# Substitutions in a nanobody against Yersinia pestis cytochrome b562

The target, probable soluble cytochrome b562 2 from Yersinia pestis: ASVADDMETIAEHYGKVLKADSTAVIKQDLQAMRVAAVDAQKGIPTKLKSKVEDSPEMKDFRHGMDVLIGEIDGALALADQGKLDEAKQAAQDFKDTRNTYHKKYR

The starting nanobody (VHH): EVQLVESGGGLVQPGGSLTLSCAASGFPFSVYTMAWYRQAPGKKRELVAFIFSSGRPYYMDSVKGRFTISRDNAKNSVYLQMNSLRAEDTAVYYCAALGTPYGGPSWGQGTLVTVSS

Folding the sequences together gives this model.
């Protein structure tokens, strides 16, 4: 999928994470976000199509996806322990990461 | 190669304090969420605390208010300050990196904490 499609997938599932009413549901949506973030990391954002592969901008984009994946995995770790409300709080706290990189490289 | 080396474990009396350290190498430490897990004899490994790359910490209820997780990106290290230790805190403590490209957490070898009179 394109980076743009992946970012839309991340945003869609993020909304579902915040509304989740069970650990099974929140894990499903967090995992969908993770899959999309990993796929996006392999691609080239539209705003960076003119840049070389090792450019500072491409490195920053991949860095941002690493940060997001680590945050998703933190929320997943809480969900794995049955801590639904805590997982939702952790997800709210990584909203700035998601919004920054979506806005910056959509 | 990802390497995580825990240190600082030992024997401590109830009510005591201990600082655990985890030195990391082989990956871009500053971008990863870092965690502490623990495993008591005969029990499953359980999450204790984690810290986002931003420095934002999260704690399980059993340790909240007693333990503090922190990170030092310049030293590629994550720490766990453990205060008001209880017998139930006795476990092998593991440092973990979350979100690595190799799937699942990357683990250290662990450091033993024994809380006993």
């Amino acid at each position: 999928a394109s980076v743009a499609d992946d970012m839309e997938t991340i945003a869609e599932h993020y909304g579902k994470v915040l509304k989740a009413d069970s650990t099974a549901v929140i894990k499903q949506d967090l995992q969908a976000m993770r899959v999309a973030a990993v796929d996006a990391q392999k691609g080239i954002p539209t705003k960076l199509k003119s840049k070389v592969e090792d450019s500072p901008e491409m490195k920053d984009f991949r860095h941002g996806m690493d940060v997001l994946i680590g945050e998703i995995d933190g929320a997943l770790a809480l969900a794995d322990q049955g801590k639904l409300d805590e997982a939702k709080q952790a997800a709210q706290d990584f909203k700035d990461t998601r919004n920054t990189y979506h806005k910056k490289y959509r | 190669e990802v390497q995580l080396v825990e240190s600082g474990g030992g024997l401590v009396q109830p009510g005591g304090s201990l600082t655990l350290s985890c030195a990391a190498s082989g990956f871009p430490f500053s971008v990863y969420t870092m965690a502490w897990y623990r495993q008591a004899p005969g029990k499953k490994r359980e999450l204790v605390a984690f810290i986002f790359s931003s420095g934002r910490p999260y704690y399980m209820d059993s340790v909240k208010g007693r333990f503090t997780i922190s990170r030092d990106n310049a030293k590629n290290s994550v720490y766990l300050q453990m205060n008001s230790l209880r017998a139930e805190d006795t476990a092998v403590y593991y440092c973990a990196a979350l979100g690595t490209p190799y799937g699942g957490p990357s683990w250290g070898q662990g450091t033993l904490v024994t809380v006993s009179s």

The site is mostly helical, with acidic target residues D66, E71, D73 and D93 around a patch formed by G70, G74, A77 and L78. All three binder CDRs and part of the framework touch it. Numbering is sequential along each chain, not an antibody scheme.

Every structure and outcome here is predicted from computed complexes, not measured. Each round alters the current lead, the best design so far, and only improvements carry forward.

## V31->W/T33->R

Q: Would V31->W/T33->R tighten or loosen the grip on the target?

A: Loosen it greatly, by prediction. In CDR1, V31 rests against target H63, D66 and V67, while T33 hydrogen-bonds to the backbone of target G70. The variant has no reliable pose, so crowding by the larger side chains is only a guess.

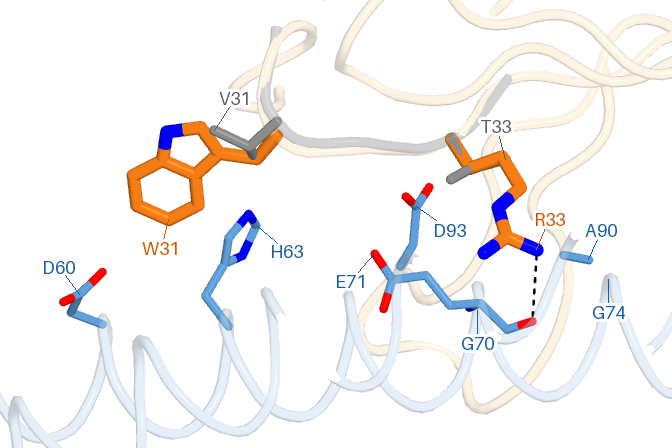
V31->W/T33->R near target H63, G70 and E71, with the old binder overlaid on the new pose, old side chains gray, new ones orange and target residues blue. Dashes in these pictures mark polar contacts in a single prediction; the text counts only contacts that most of the models share.

## S53->A/Y58->F

Q: Good or bad for binding: S53->A/Y58->F?

A: Good, with a slight predicted gain, making this the current lead. In CDR2, A53 settles against target V67, which serine only grazed. F58 keeps target A90 but gives up tyrosine's hydrogen bond to target D93, which binder F52 now touches. Alanine may suit the nonpolar valine, though neither substitution is tested alone.

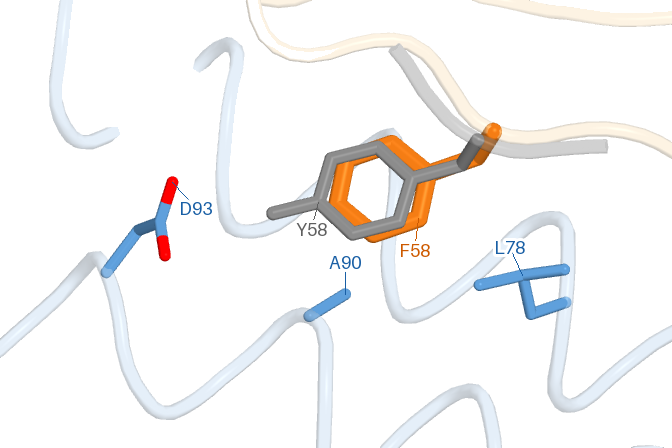
Y58->F beside target L78, A90 and D93.

## P101->K

Q: Would P101->K strengthen how the binder grips the target?

A: No, the modelled grip is far weaker. This CDR3 proline only brushes target R34, V38 and Q41, yet with lysine the pose shifts. Binder V31 loses target H63 and D66, and binder T33 loses its hydrogen bond. Lysine's length or charge may be unwelcome near target R34.

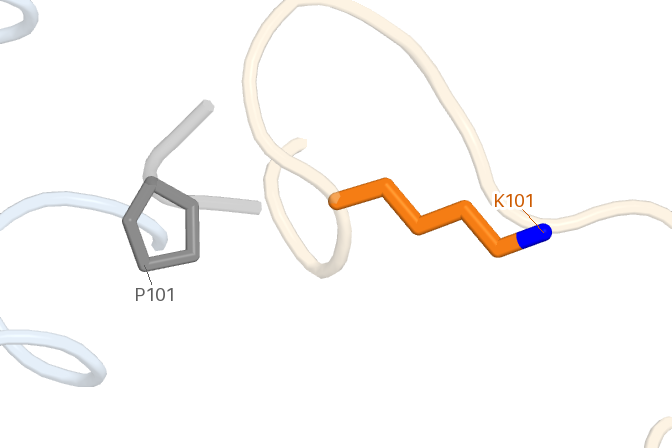
P101->K, with the old binder overlaid on the new pose.

## P28->T/L98->M

Q: What would you expect from P28->T/L98->M?

A: Expect roughly unchanged binding. T28 in CDR1 meets target H63, and M98 in CDR3 lies against target D73 as leucine did. In the binder framework, K64 gains a salt bridge to target E86 while L47 loses target Q81.

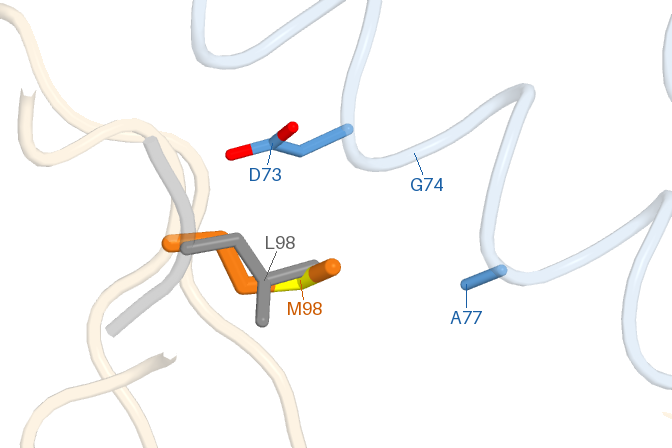
L98->M beside target D73, G74 and A77.

## V31->K/P101->Y

Q: Would V31->K/P101->Y tighten or loosen the grip?

A: Loosen it, in the model. The pose moves, and binder K31 trades valine's packing for a salt bridge to target D60, close to the like charge of target K104. Binder Y101 finds no stable partner, and binder T33 leaves target G70. The new charge pair apparently cannot replace the original fit.

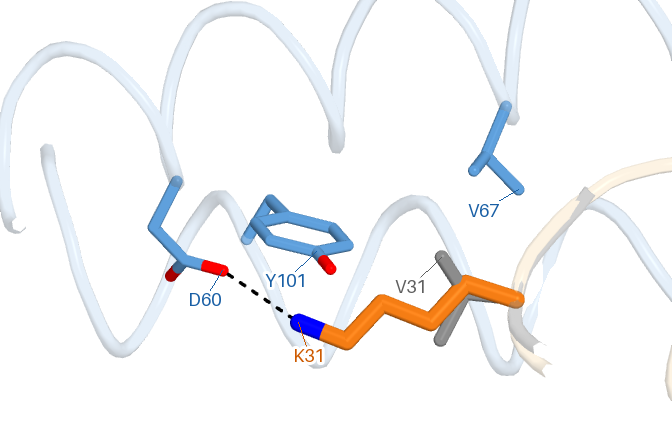
V31->K near target D60 and V67, with the old binder overlaid on the new pose.

## Y32->H

Q: Good or bad for binding: Y32->H?

A: Good: predicted binding improves, and this becomes the current lead. Both rings lie against target D66 from CDR1, so the contacts do not explain the gain. A smaller, more polar ring may better suit that acidic neighbour.

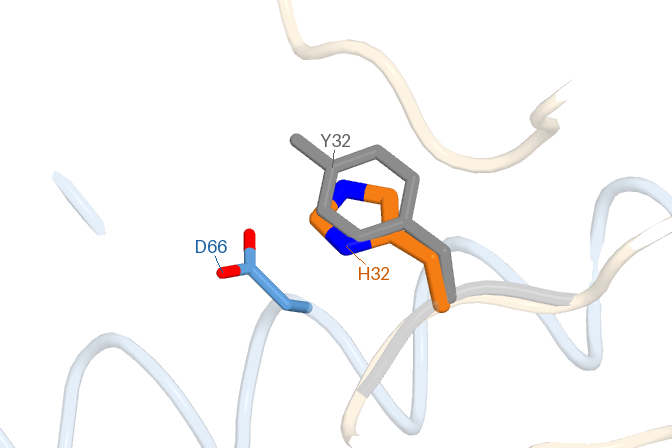
Y32->H beside target D66.

## T100->F/Y102->E

Q: Would T100->F/Y102->E strengthen the grip?

A: Yes, modelled binding strengthens slightly, and both join the current lead. In CDR3, position 100 keeps its backbone hydrogen bond to target R34, and position 102 has no lasting contact either way. Between them, P101 gains a backbone hydrogen bond to target R34 and packing against target V38, suggesting a better-seated loop.

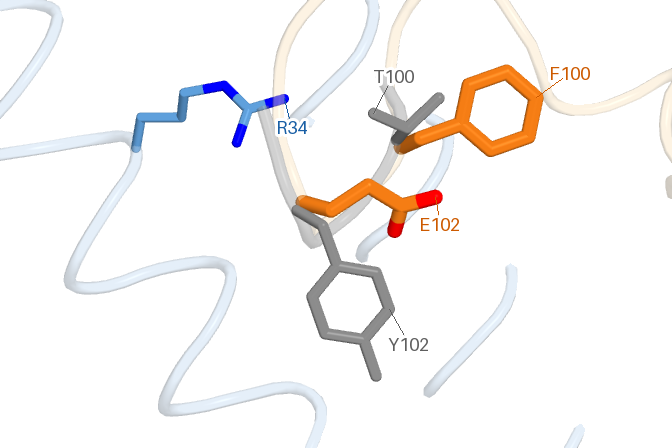
T100->F/Y102->E near target R34.

## F100->Y

Q: What would you expect if F100->Y were applied?

A: Expect about the same binding. Binder residue 100 still holds target R34 through its backbone, which presumably leaves the added hydroxyl little to do.

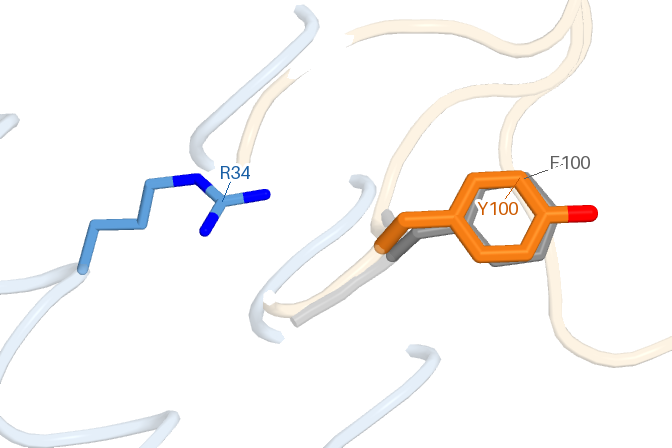
F100->Y near target R34.

## P28->I/F52->N

Q: Would P28->I/F52->N tighten or loosen the grip?

A: Neither, by prediction. Binder I28 touches target H63 as proline now does. In CDR2, N52 stays against target E71 and replaces packing on target D93 with a hydrogen bond, perhaps an even trade. Binder D61 loses a salt bridge to target K83.

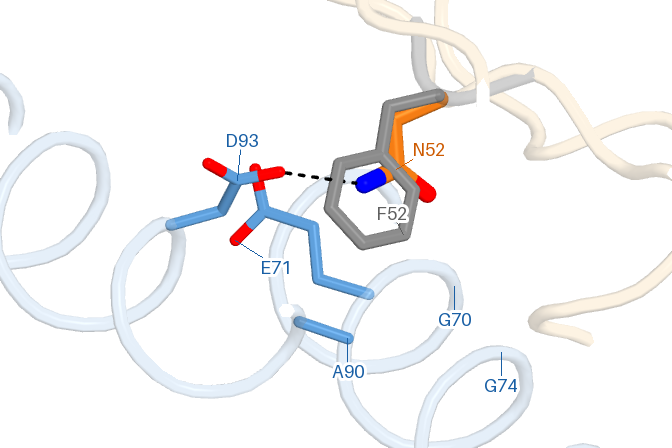
F52->N beside target E71 and D93.

## F100->L/G103->N

Q: Good or bad for binding: F100->L/G103->N?

A: Neither good nor bad, as computed. Binder L100 preserves the backbone bond to target R34, which N103, like glycine, only skims. Binder E102 gains a backbone bond to that arginine, possibly offsetting binder P101's lost contact with target V38.

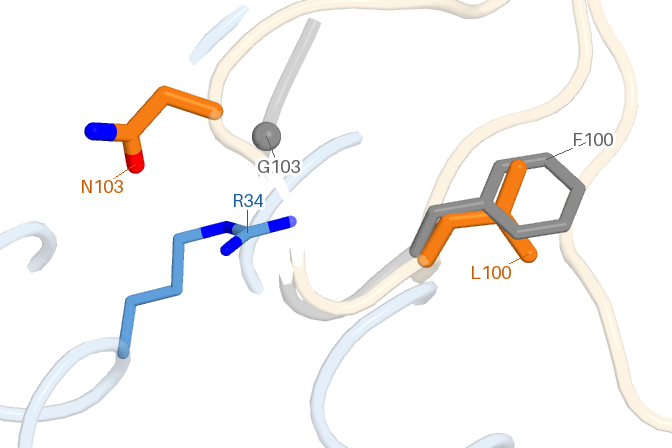
F100->L/G103->N near target R34.

## P101->G/G103->Y

Q: Would P101->G/G103->Y strengthen the grip?

A: No, predicted binding stays roughly where it was. Binder G101 keeps the backbone bond to target R34 but loses target V38, while binder Y103 adds packing against target R34 and L76. These may cancel, and proline appears dispensable in this pairing.

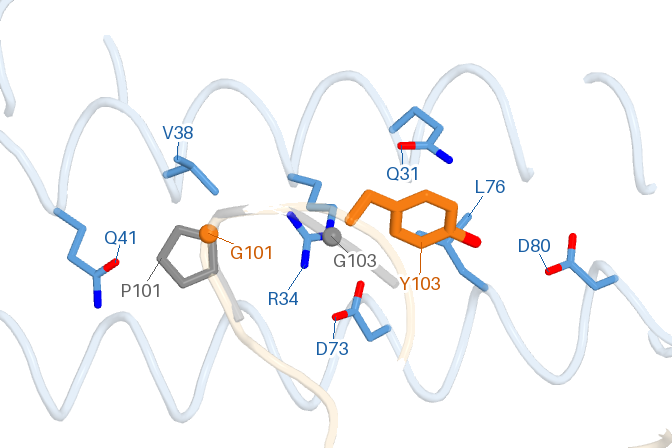
P101->G/G103->Y near target R34, V38 and L76.

## L98->H

Q: What would you expect from L98->H?

A: Expect little change in binding. Binder H98 leans on target D73 just as leucine does, without forming the hydrogen bond or salt bridge that histidine could offer an acid.

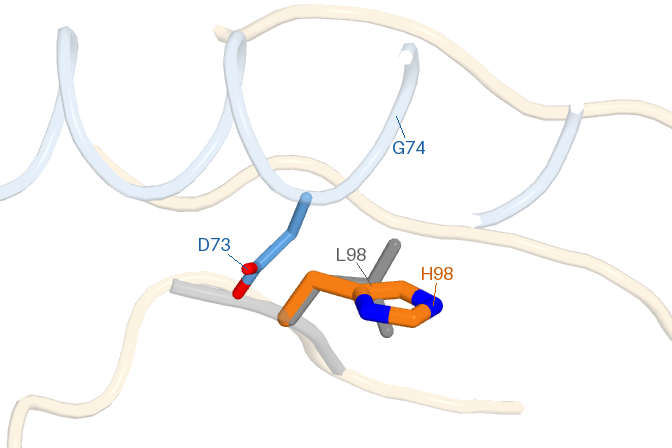
L98->H beside target D73 and G74.

## H32->K/F52->Q

Q: Would H32->K/F52->Q tighten or loosen the grip?

A: Neither, the model suggests. Binder K32 forms a salt bridge with target D66, which histidine only grazes in the current lead. Binder Q52 keeps target E71 and hydrogen-bonds to target D93. Such polar pairs may only repay the cost of shedding water.

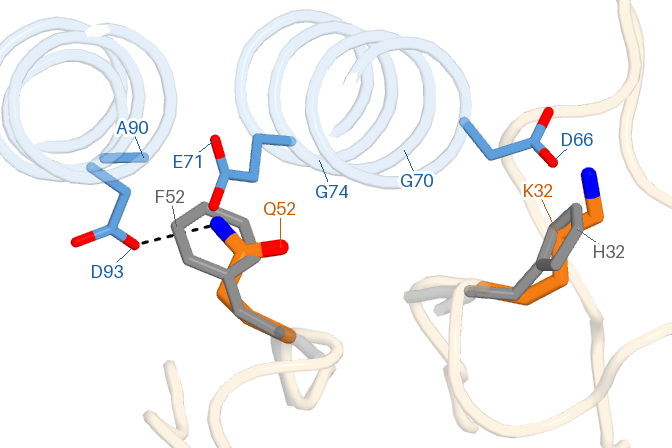
H32->K/F52->Q near target D66, E71 and D93.

## F52->N/F100->G

Q: Good or bad for binding: F52->N/F100->G?

A: Slightly bad, by prediction. Binder N52 again bonds to target D93, and G100 keeps its backbone bond, but binder P101 loses its hold on target R34 and V38. Since N52 was tolerated in another pair, glycine loosening CDR3 is a plausible but unproven cause.

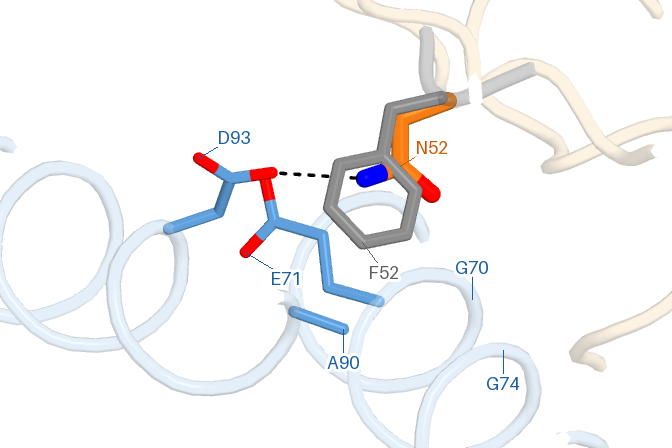
F52->N near target E71, A90 and D93.

## F58->I/G99->M

Q: Would F58->I/G99->M strengthen the grip?

A: No, it sharply weakens the predicted grip. Binder I58 loses target A90, and M99 in CDR3 loses glycine's backbone hydrogen bond to target D73. The pose shifts, pulling binder V31 off target H63 and V67. Position 99 may lack room for a side chain, though either substitution could be responsible.

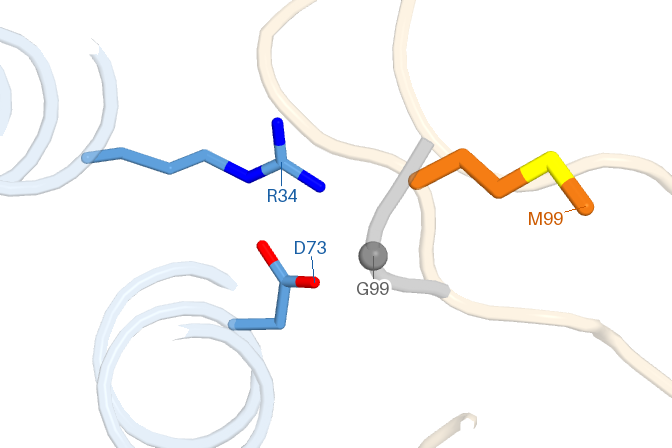
G99->M near target R34 and D73, with the old binder overlaid on the new pose.

## F50->L

Q: What would you expect if F50->L were applied?

A: Expect similar binding. In CDR2, leucine covers target G74 and L78 as phenylalanine does, and binder L47 and F58 also reach that target leucine. This patch seems content with nonpolar cover, aromatic or not.

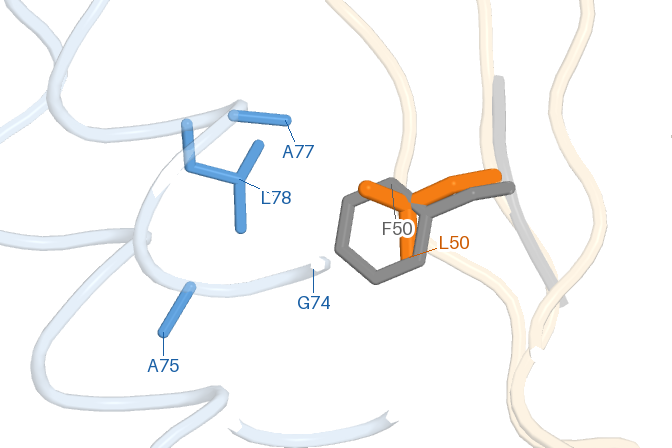
F50->L beside target G74 and L78.

## H32->Y/S54->K

Q: Would H32->Y/S54->K tighten or loosen the grip?

A: Loosen it, as modelled. Where serine hardly reaches the target, K54 in CDR2 gains a salt bridge to target E71 and a hydrogen bond to target T97, but binder R56 loses packing on target D93. Binder Y32 returns against target D66, undoing an earlier improvement, so lysine cannot be singled out.

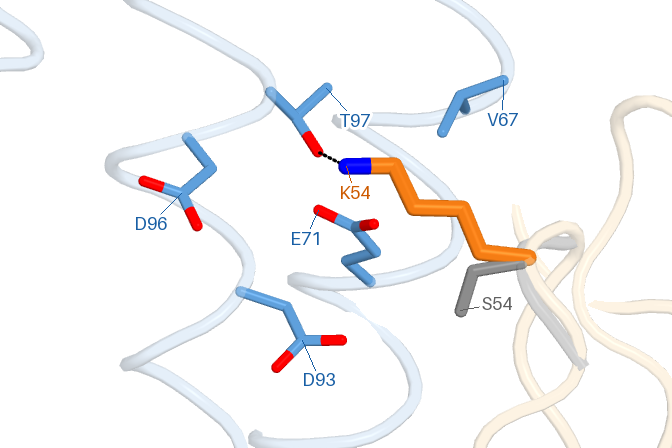
S54->K near target E71, D93 and T97.

## L98->F/G103->P

Q: Good or bad for binding: L98->F/G103->P?

A: Neither, by prediction. Binder F98 extends its contact from target D73 to G74 and A77, while binder P103 only skims target R34. Binder P101 loses target V38, which may offset the wider coverage.

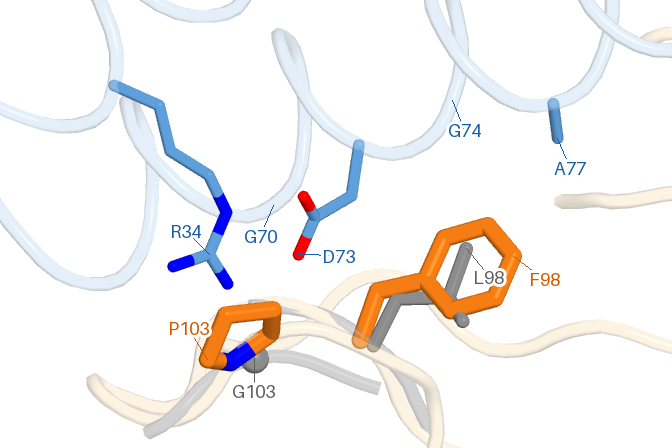
L98->F/G103->P near target R34, D73, G74 and A77.

## V31->I

Q: Would V31->I strengthen the grip?

A: No, computed binding weakens. Binder I31 still meets target H63, D66 and V67, but valine's backbone-to-backbone hydrogen bond with target V67 disappears, as does binder A53's packing there. Even an extra methylene seems too much for this spot.

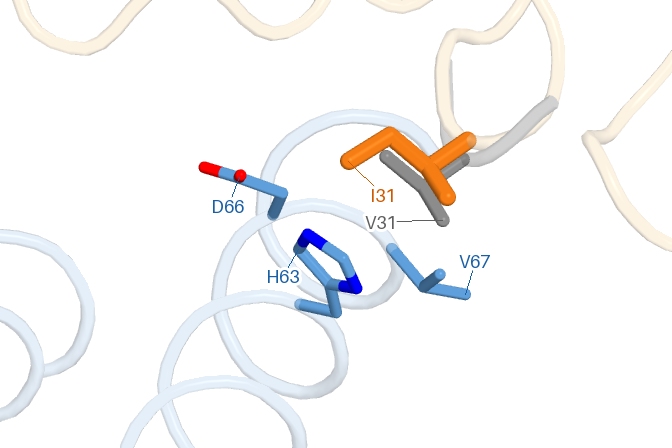
V31->I beside target H63, D66 and V67.

## Y32->H/S53->A/Y58->F/T100->F/Y102->E

The best design overall carries these substitutions and is predicted to bind far better than the start: EVQLVESGGGLVQPGGSLTLSCAASGFPFSVHTMAWYRQAPGKKRELVAFIFASGRPFYMDSVKGRFTISRDNAKNSVYLQMNSLRAEDTAVYYCAALGFPEGGPSWGQGTLVTVSS

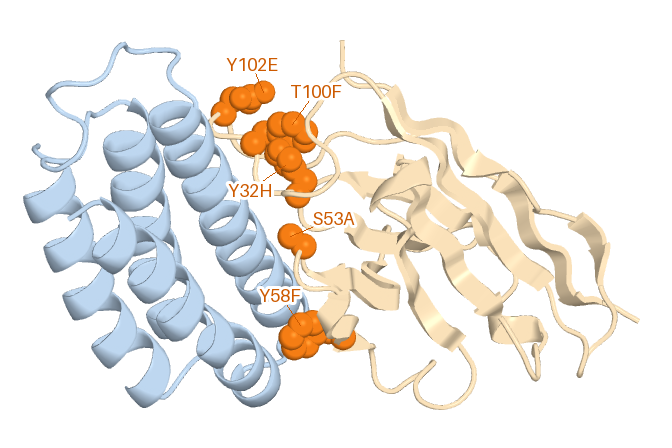
The final complex, with the target pale blue, the binder pale orange and the substituted side chains as orange spheres.

## What this target wants

The predictions favor a close fit supported by backbone hydrogen bonds: binder V31 to target V67, T33 to target G70, G99 to target D73, and positions 100 and 101 to target R34. They favor small residues at binder 31, 33 and 99, and histidine over tyrosine at 32, with slight gains from A53 with F58 and from F100 with E102.

Phenylalanine or leucine at binder 50 covers the nonpolar patch, while 52 and 98 tolerate polar or nonpolar side chains. Binder R56 pairs with target D93, and framework L47 and M60 touch target Q81, though these positions are never varied.

The predictions argue against lysine at binder 101 and extra bulk at 31 and, from paired substitutions only, against bulk at 33 or 99 and glycine at 100. Preserving the close fit appears to matter more than adding lysines to pair with the target's acids.